Side-chain requirements for a nanobody against a Shewanella toxin

The starting design is a 123-residue nanobody that has no well-defined position on its target, a toxin from Shewanella, when the two are modelled together. Every structure described here is a prediction, and every verdict on binding is drawn from those predictions rather than from measurement.

The target sequence, which may represent one domain of the toxin, is: MPHYDLNTVKALAISTLNIVMSRSSRRDRTNLGYEMIDVQACILGLSEDQFHKTYDYEPHPADSYKISYLLNGQEHPDDLYIKFYIGSNQQLILQVLSFHSDR

The starting nanobody is: QVQLQESGGGLVQAGGSLRLTCALSERSLRGYFVGWFRQPPGKEREFVASLFWGADYTHYTDSVKGRFTISRDNAENTLYLQMNSLKTEDTAVYYCAAVTGSLDYSAESYDYWGQGTQVTVSS

Predicted complex (target, then binder):
Amino acid sequence: MPHYDLNTVKALAISTLNIVMSRSSRRDRTNLGYEMIDVQACILGLSEDQFHKTYDYEPHPADSYKISYLLNGQEHPDDLYIKFYIGSNQQLILQVLSFHSDR
Amino acid sequence: QVQLQESGGGLVQAGGSLRLTCALSERSLRGYFVGWFRQPPGKEREFVASLFWGADYTHYTDSVKGRFTISRDNAENTLYLQMNSLKTEDTAVYYCAAVTGSLDYSAESYDYWGQGTQVTVSS
């Protein structure tokens, strides 16, 4: 079971202003060729069966998911690993967004 | 710059069904929230349903959950509202609307609107 309720996560993601990317996840987004609307789509499309695991980080545990996302204009979906937490200011903090599984 | 045109409205008996269509004139709806609002007689425009064009993300107002289904056709740039088990209180002008960036389910946050299509549900 994910640490963060997925409906709560998606409610934050309906505005890109609530999605904050770490330095490493911004680099990941650039490498994928994704815009913030693609990051938003990845989060809004999450389902519980894609849940991978929770990492017991302090001060905030993080949830990870393994997903597939088809970037507009591409023939094949990208297989992605996404990891995030909800910060104390009700922002969705995206730590990782990369091809394939990441720890 | 998005132009929206609704169709499919009409008169229907309570318990019946209608399917509304919204044609969107835009090359790419990537990043858009698109949805339906309605204005019942003598009332303000109210949210019905929305989807995000690039994901399996939909949201419905409570009074229509289980009866209405919002969907899209990417190839035709078309939004649908399948309305089942219609009630007289569903009588309204239905509007299609679109916005990018964020959604707060209020009419004020949507930038682009159709002209509306009348749905009348008789008892």

Residues are numbered sequentially along each chain, not by an antibody convention. Each round makes its substitutions in the current lead, the best design so far, and is judged against it. All substitutions fall in the nanobody's antigen-binding loops, CDR1, CDR2 and CDR3.

Round 1 combines G54W in CDR2 with Y105W in CDR3, and the calculation is indifferent to the pair. Tryptophan offers a broad surface for burial, but the nanobody remains without a reliable placement, and the starting design stays the lead.

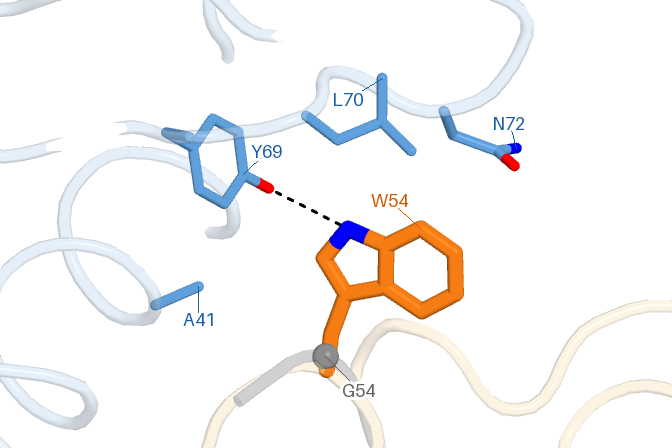
G54W is shown with target A41, Y69, L70 and N72; in the close-ups, old side chains are gray, new ones orange and target residues blue. The close-ups each come from a single predicted structure, whose polar contacts are dashed; only those that persist from model to model count as bonds in the text.

In round 2, S102T in CDR3 leaves the predicted stability essentially unchanged. Threonine keeps the hydroxyl and adds a methyl group. Neither version settles onto the target, and the substitution is dropped.

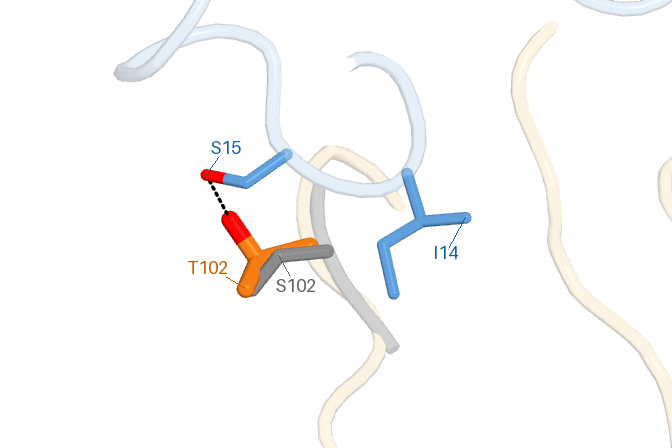
S102T is shown beside target I14 and S15.

Round 3 makes Y57I in CDR2, which is disfavored by the calculation. A branched aliphatic group replaces the phenolic ring, but with both complexes poorly defined, the loss cannot be traced to a contact. Y57 stays.

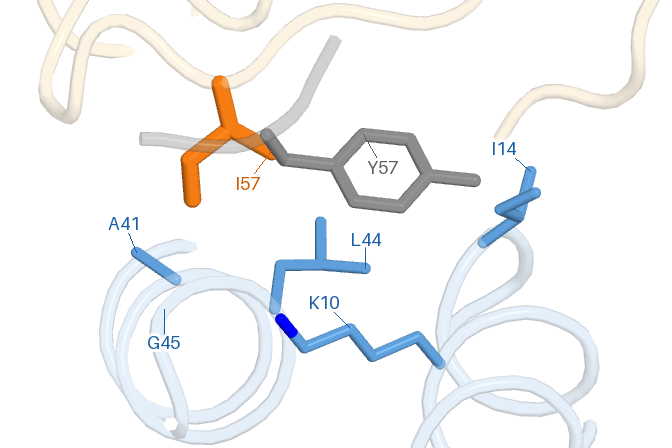
Y57I appears with target K10, I14, A41, L44 and G45.

The CDR3 substitution G101R, in round 4, is predicted to stabilize the complex. The arginine makes no consistent contact with the target, so direct interactions do not explain the gain. Replacing a flexible glycine may restrict the shapes available to the loop. This variant becomes the current lead, and its placement is clear enough for contacts to be described.

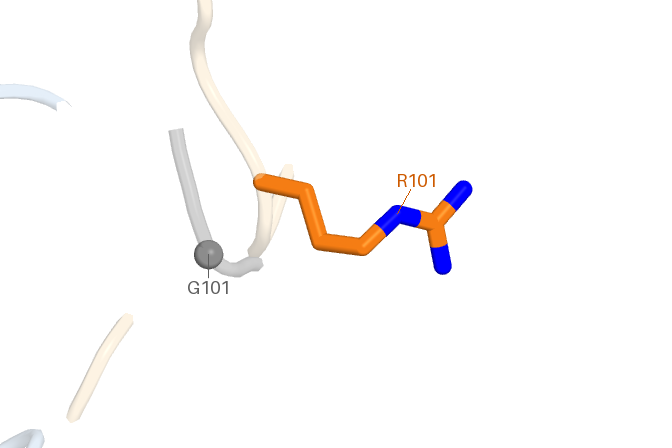
G101R is shown with no target residue close enough to be drawn.

Round 5 introduces A55V in CDR2, and the calculation favors it. Alanine rests against A41 and L44 on a target helix, whereas valine rests against A41 and G45. Because A41 and G45 are small and lie a helical turn apart, they plausibly leave a shallow hollow that the larger nonpolar side chain fills better. V55 is carried forward.

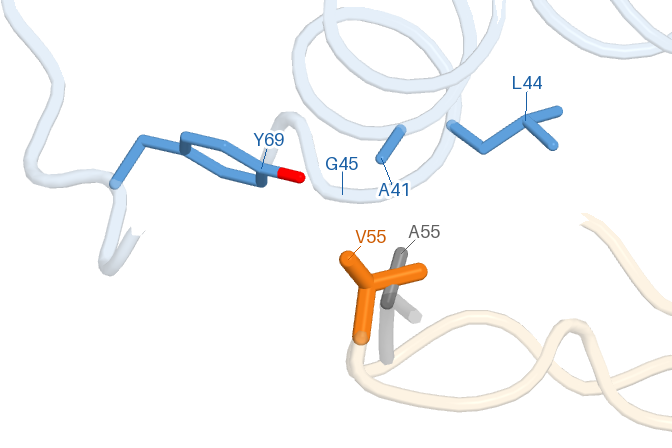
A55V is shown with target A41, L44, G45 and Y69.

In round 6, F33R in CDR1 is predicted to destabilize the complex severely. The phenylalanine lies against target I14 and L44, spanning nonpolar side chains from separate helices. With arginine, the nanobody loses its defined placement, probably because a charged group is costly to bury on this patch. The lead keeps F33.

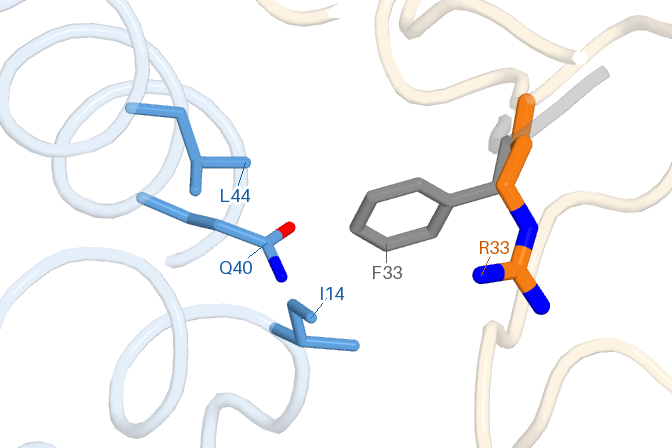
F33R appears beside target I14, Q40 and L44.

Round 7 tests S102D in CDR3, a substitution the calculation disfavors. Serine only grazes target I14 and S15, while aspartate presses against S15 and forms a hydrogen bond to it. The added contact does not account for the result, although stripping water from a carboxylate may cost more than the bond repays. Serine remains in the lead.

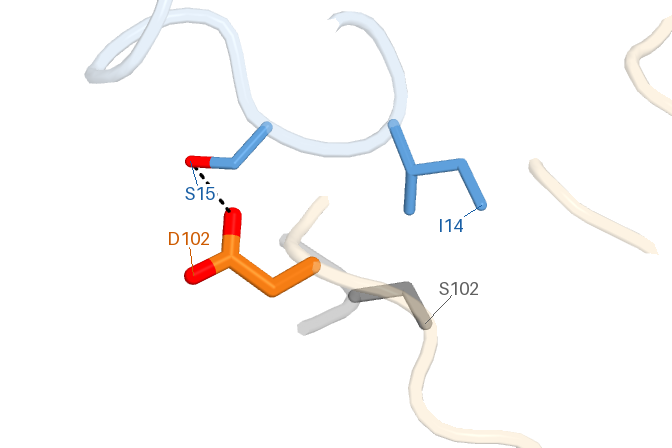
S102D is shown next to target I14 and S15.

Round 8 pairs R30I in CDR1 with Y57F in CDR2, and the combination is strongly disfavored. In the current lead, R30 forms salt bridges with target E35 and D38 and touches I37 and N72, while the nanobody's Y57 lies against target K10 and L44. The variant has no dependable placement and is discarded. Losing the charge pairing is a plausible cause, but its effect cannot be separated from that of removing the tyrosine hydroxyl.

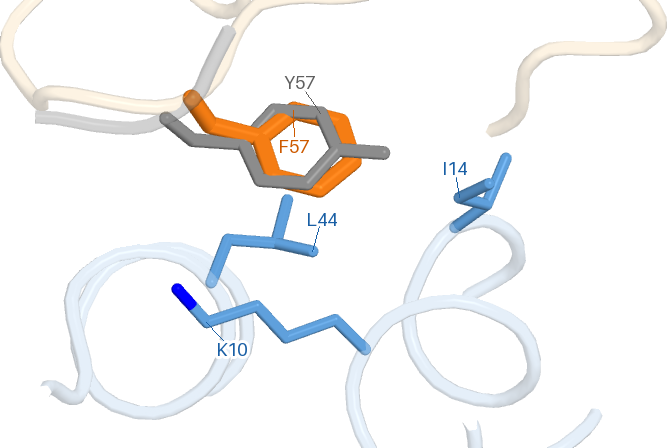
Y57F is shown with target K10, I14 and L44.

F52I, made in CDR2 in round 9, is predicted to destabilize the complex greatly. The phenylalanine covers Q40, A41 and L44 on the target helix, and with isoleucine no clear arrangement survives. Since isoleucine is also hydrophobic, the result suggests that the size or flat shape of the ring matters. F52 is retained.

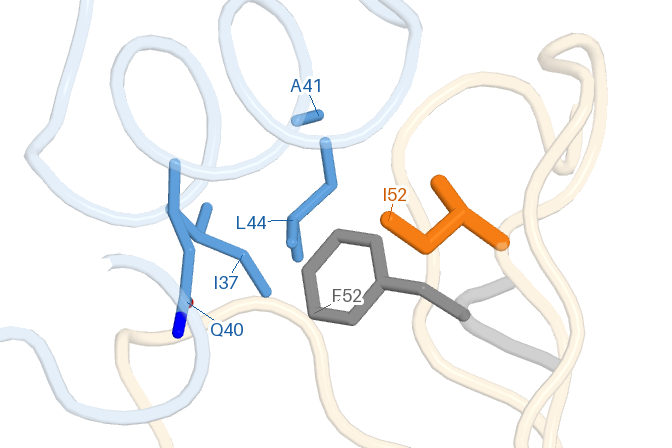
F52I appears with target I37, Q40, A41 and L44.

Round 10 makes F52E at the same position, and the calculation strongly disfavors it. Glutamate would bring a negative charge to target A41 and L44, whose side chains offer it no polar partner. The modelled complex becomes uncertain, and the lead is unchanged.

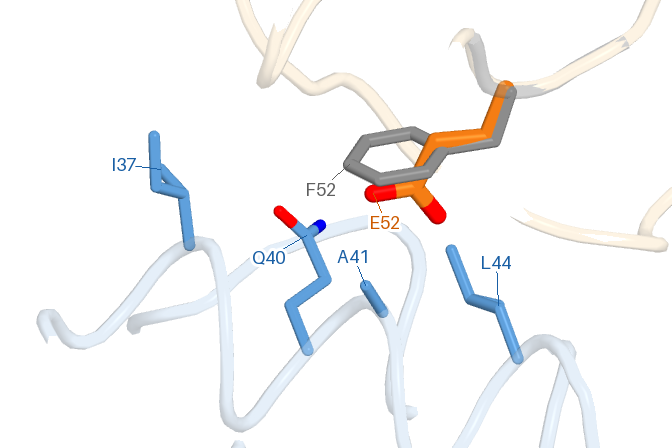
F52E, laid onto the earlier design's pose, is shown with target I37, Q40, A41 and L44.

In round 11, R30I in CDR1 and D56S in CDR2 are together predicted to destabilize the complex sharply. Nanobody D56 only brushes target L44 and G45, whereas R30 supplies the salt bridges to target E35 and D38. The variant cannot be placed reliably and is set aside. Suspicion falls on R30I, which is shared with round 8, although neither round isolates it.

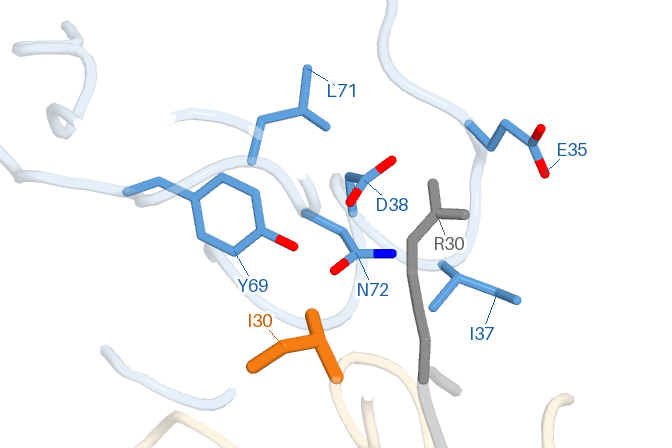
R30I is shown with target E35, I37, D38, Y69, L71 and N72.

Round 12 introduces F52L in CDR2, which is heavily disfavored by the calculation. Leucine branches farther from the backbone than isoleucine, yet it too fails to preserve a defined fit over target Q40, A41 and L44. This strengthens the inference that the helix face suits an aromatic ring, and F52 stays.

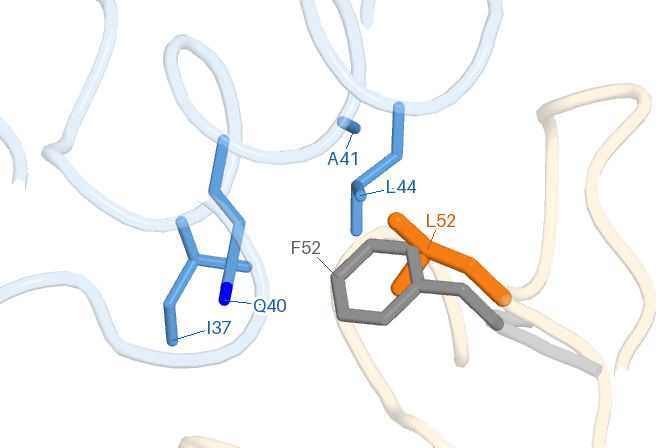
F52L appears beside target I37, Q40, A41 and L44.

With V55E in CDR2, round 13 yields a large predicted destabilization. Valine sits against target A41 and G45, while the glutamate variant finds no settled position. A long, charged side chain probably fits poorly on a surface that accommodates alanine and prefers valine. The lead retains V55.

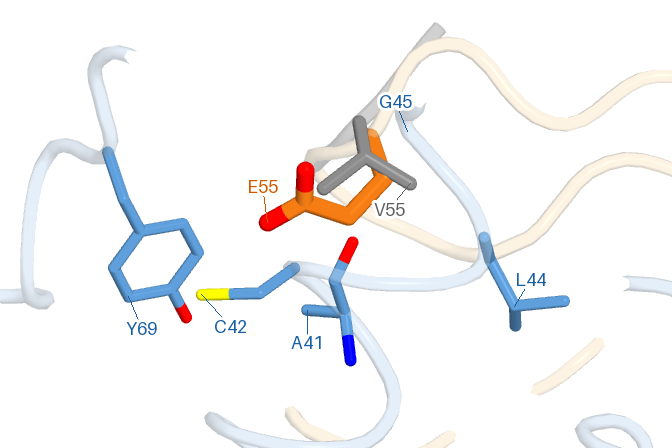
V55E, laid onto the earlier design's pose, is shown with target A41, C42, L44, G45 and Y69.

Round 14 combines F52V and Y57V in CDR2, and the calculation strongly disfavors the result. Both rings lean on target L44, with F52 also covering target Q40 and A41, and Y57 reaching target K10. The valines are probably too short to replace this packing, and the placement is lost. The individual contributions are unresolved, and neither substitution is kept.

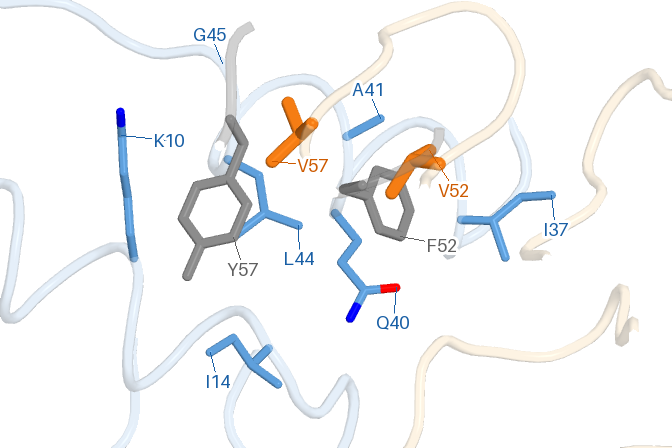
F52V and Y57V are shown with target K10, I14, I37, Q40, A41, L44 and G45.

Round 15 combines G31Y in CDR1 and S102N in CDR3, and the calculation favors the pair. Where glycine scarcely reaches target I37, tyrosine lies against I37 and D38 and forms a hydrogen bond to D38. Asparagine, like the serine before it, only skims target I14 and S15. Nanobody R30 also rearranges, giving up its salt bridges to target E35 and D38 and its contact with I37 for hydrogen bonds to target Y69 and the backbone of L70. Those salt bridges thus appear dispensable in this setting. The tyrosine makes the more visible difference, but the gain can be assigned only to the pair, and both substitutions enter the lead.

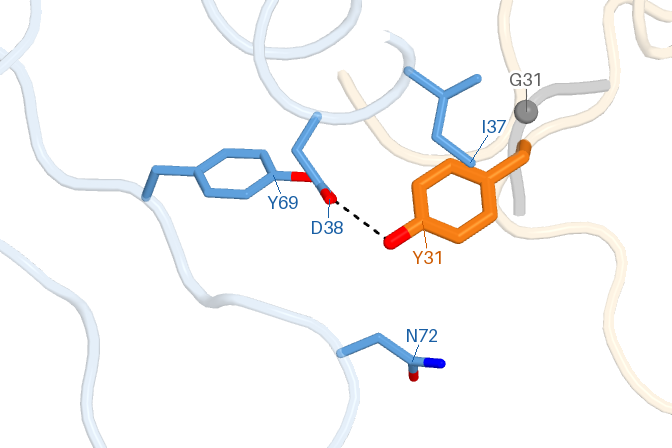
G31Y appears with target I37, D38, Y69 and N72.

In round 16, Y31H in CDR1 is predicted to destabilize the complex greatly. Histidine keeps the contact with target I37 and the hydrogen bond to D38, but no longer packs against D38. The hydrogen bond alone therefore seems insufficient, and the larger ring may matter, although the change in contacts is modest for so large an effect. Y31 is kept.

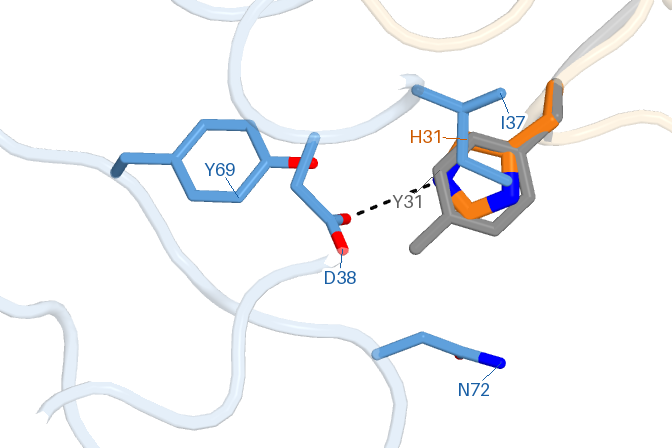
Y31H is shown beside target I37, D38, Y69 and N72.

Round 17 tests Y31E, which the calculation strongly disfavors. The ring that covers target I37 and D38 is removed, and a carboxylate is introduced where D38 would be expected to repel it. The nanobody no longer adopts a clear position, and the current lead stands.

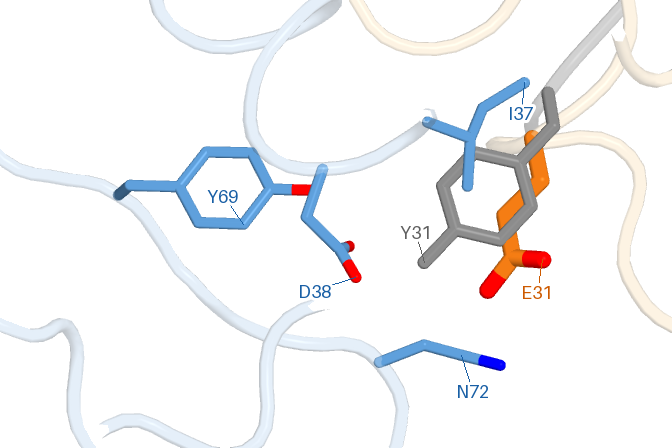
Y31E is shown with target I37, D38, Y69 and N72.

The substitution in round 18, L103G in CDR3, is predicted to stabilize the complex. Leucine makes only glancing contact with target I14, S15 and L17, whereas glycine forms a backbone-to-backbone hydrogen bond with I14. Nanobody R101 now engages as well, pairing its backbone with that of target T16, packing against I37 and making a backbone hydrogen bond to Q40. Removing a bulky, little-used side chain, or gaining glycine's freedom of backbone angles, probably lets the loop lie closer to the target. G103 joins the lead.

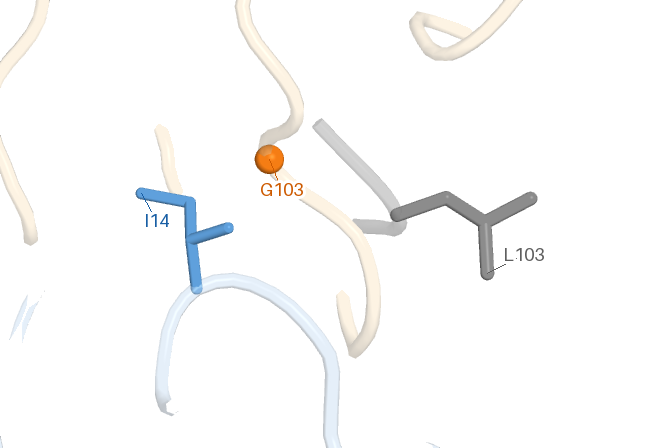
L103G is shown with target I14, the old binder being laid onto the new pose.

Round 19 makes F33L in CDR1, and it is strongly disfavored by the calculation. In the current lead, the phenylalanine contacts target I14, Q40 and L44, and with leucine the placement becomes unreliable. Taken with F33R, this suggests that the site needs the breadth of the ring as well as its nonpolar character. F33 is retained.

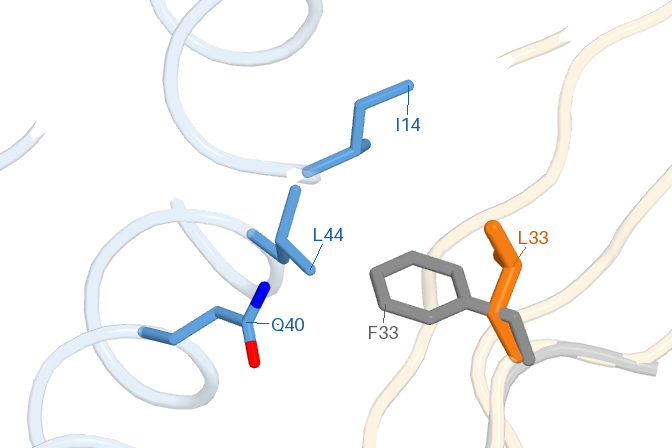
F33L appears next to target I14, Q40 and L44.

The best design is the lead produced in round 18, which carries G31Y, A55V, G101R, S102N and L103G. The calculation favors it over the starting design by a wide margin, and its interface is predicted with confidence.

Its sequence is: QVQLQESGGGLVQAGGSLRLTCALSERSLRYYFVGWFRQPPGKEREFVASLFWGVDYTHYTDSVKGRFTISRDNAENTLYLQMNSLKTEDTAVYYCAAVTRNGDYSAESYDYWGQGTQVTVSS

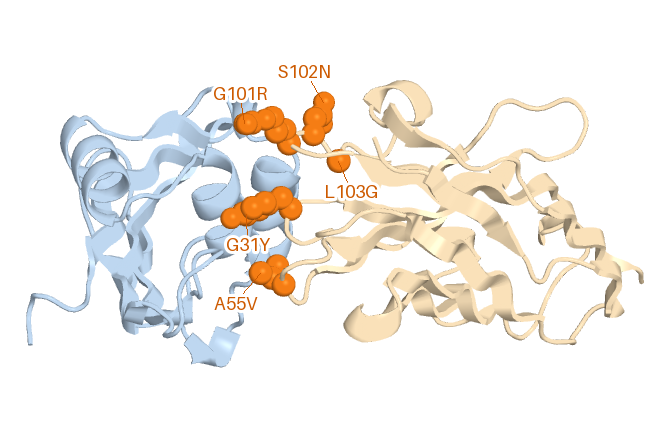
The whole final complex is shown with the target in pale blue, the binder in pale orange and the side chains that differ from the start as orange spheres.

Against this target, the predictions favor a binder that covers the largely nonpolar helical surface around target I14, A41 and L44 with aromatic rings. Nanobody F33 lies on target I14, Q40 and L44, and nanobody F52 on target A41 and L44. Neither tolerates the aliphatic or charged replacements tried. Nanobody Y57 extends the cover to target K10, and Y105 adds packing on target I14, though the evidence for these positions is thinner. Position 55 suits a compact hydrophobic side chain, with valine meeting target A41, L44 and G45 in the final model.

Around this core, the predictions favor hydrogen bonds accompanied by close fit. Tyrosine at nanobody position 31 both covers target I37 and D38 and bonds to D38. Nanobody R30, which ends up bonded to the backbone of target L70 and resting on N72, seems worth keeping, although it is never changed alone. CDR3 contributes largely through its backbone, with R101 and G103 pairing with target T16 and I14, while N102 rests on target S15 without a separately demonstrated benefit. The calculations argue against placing charge on the nonpolar patch, introducing acidic residues at nanobody positions 31 or 102, shrinking the central aromatic side chains, and keeping a bulky leucine at position 103, where glycine appears to let the backbone reach the target.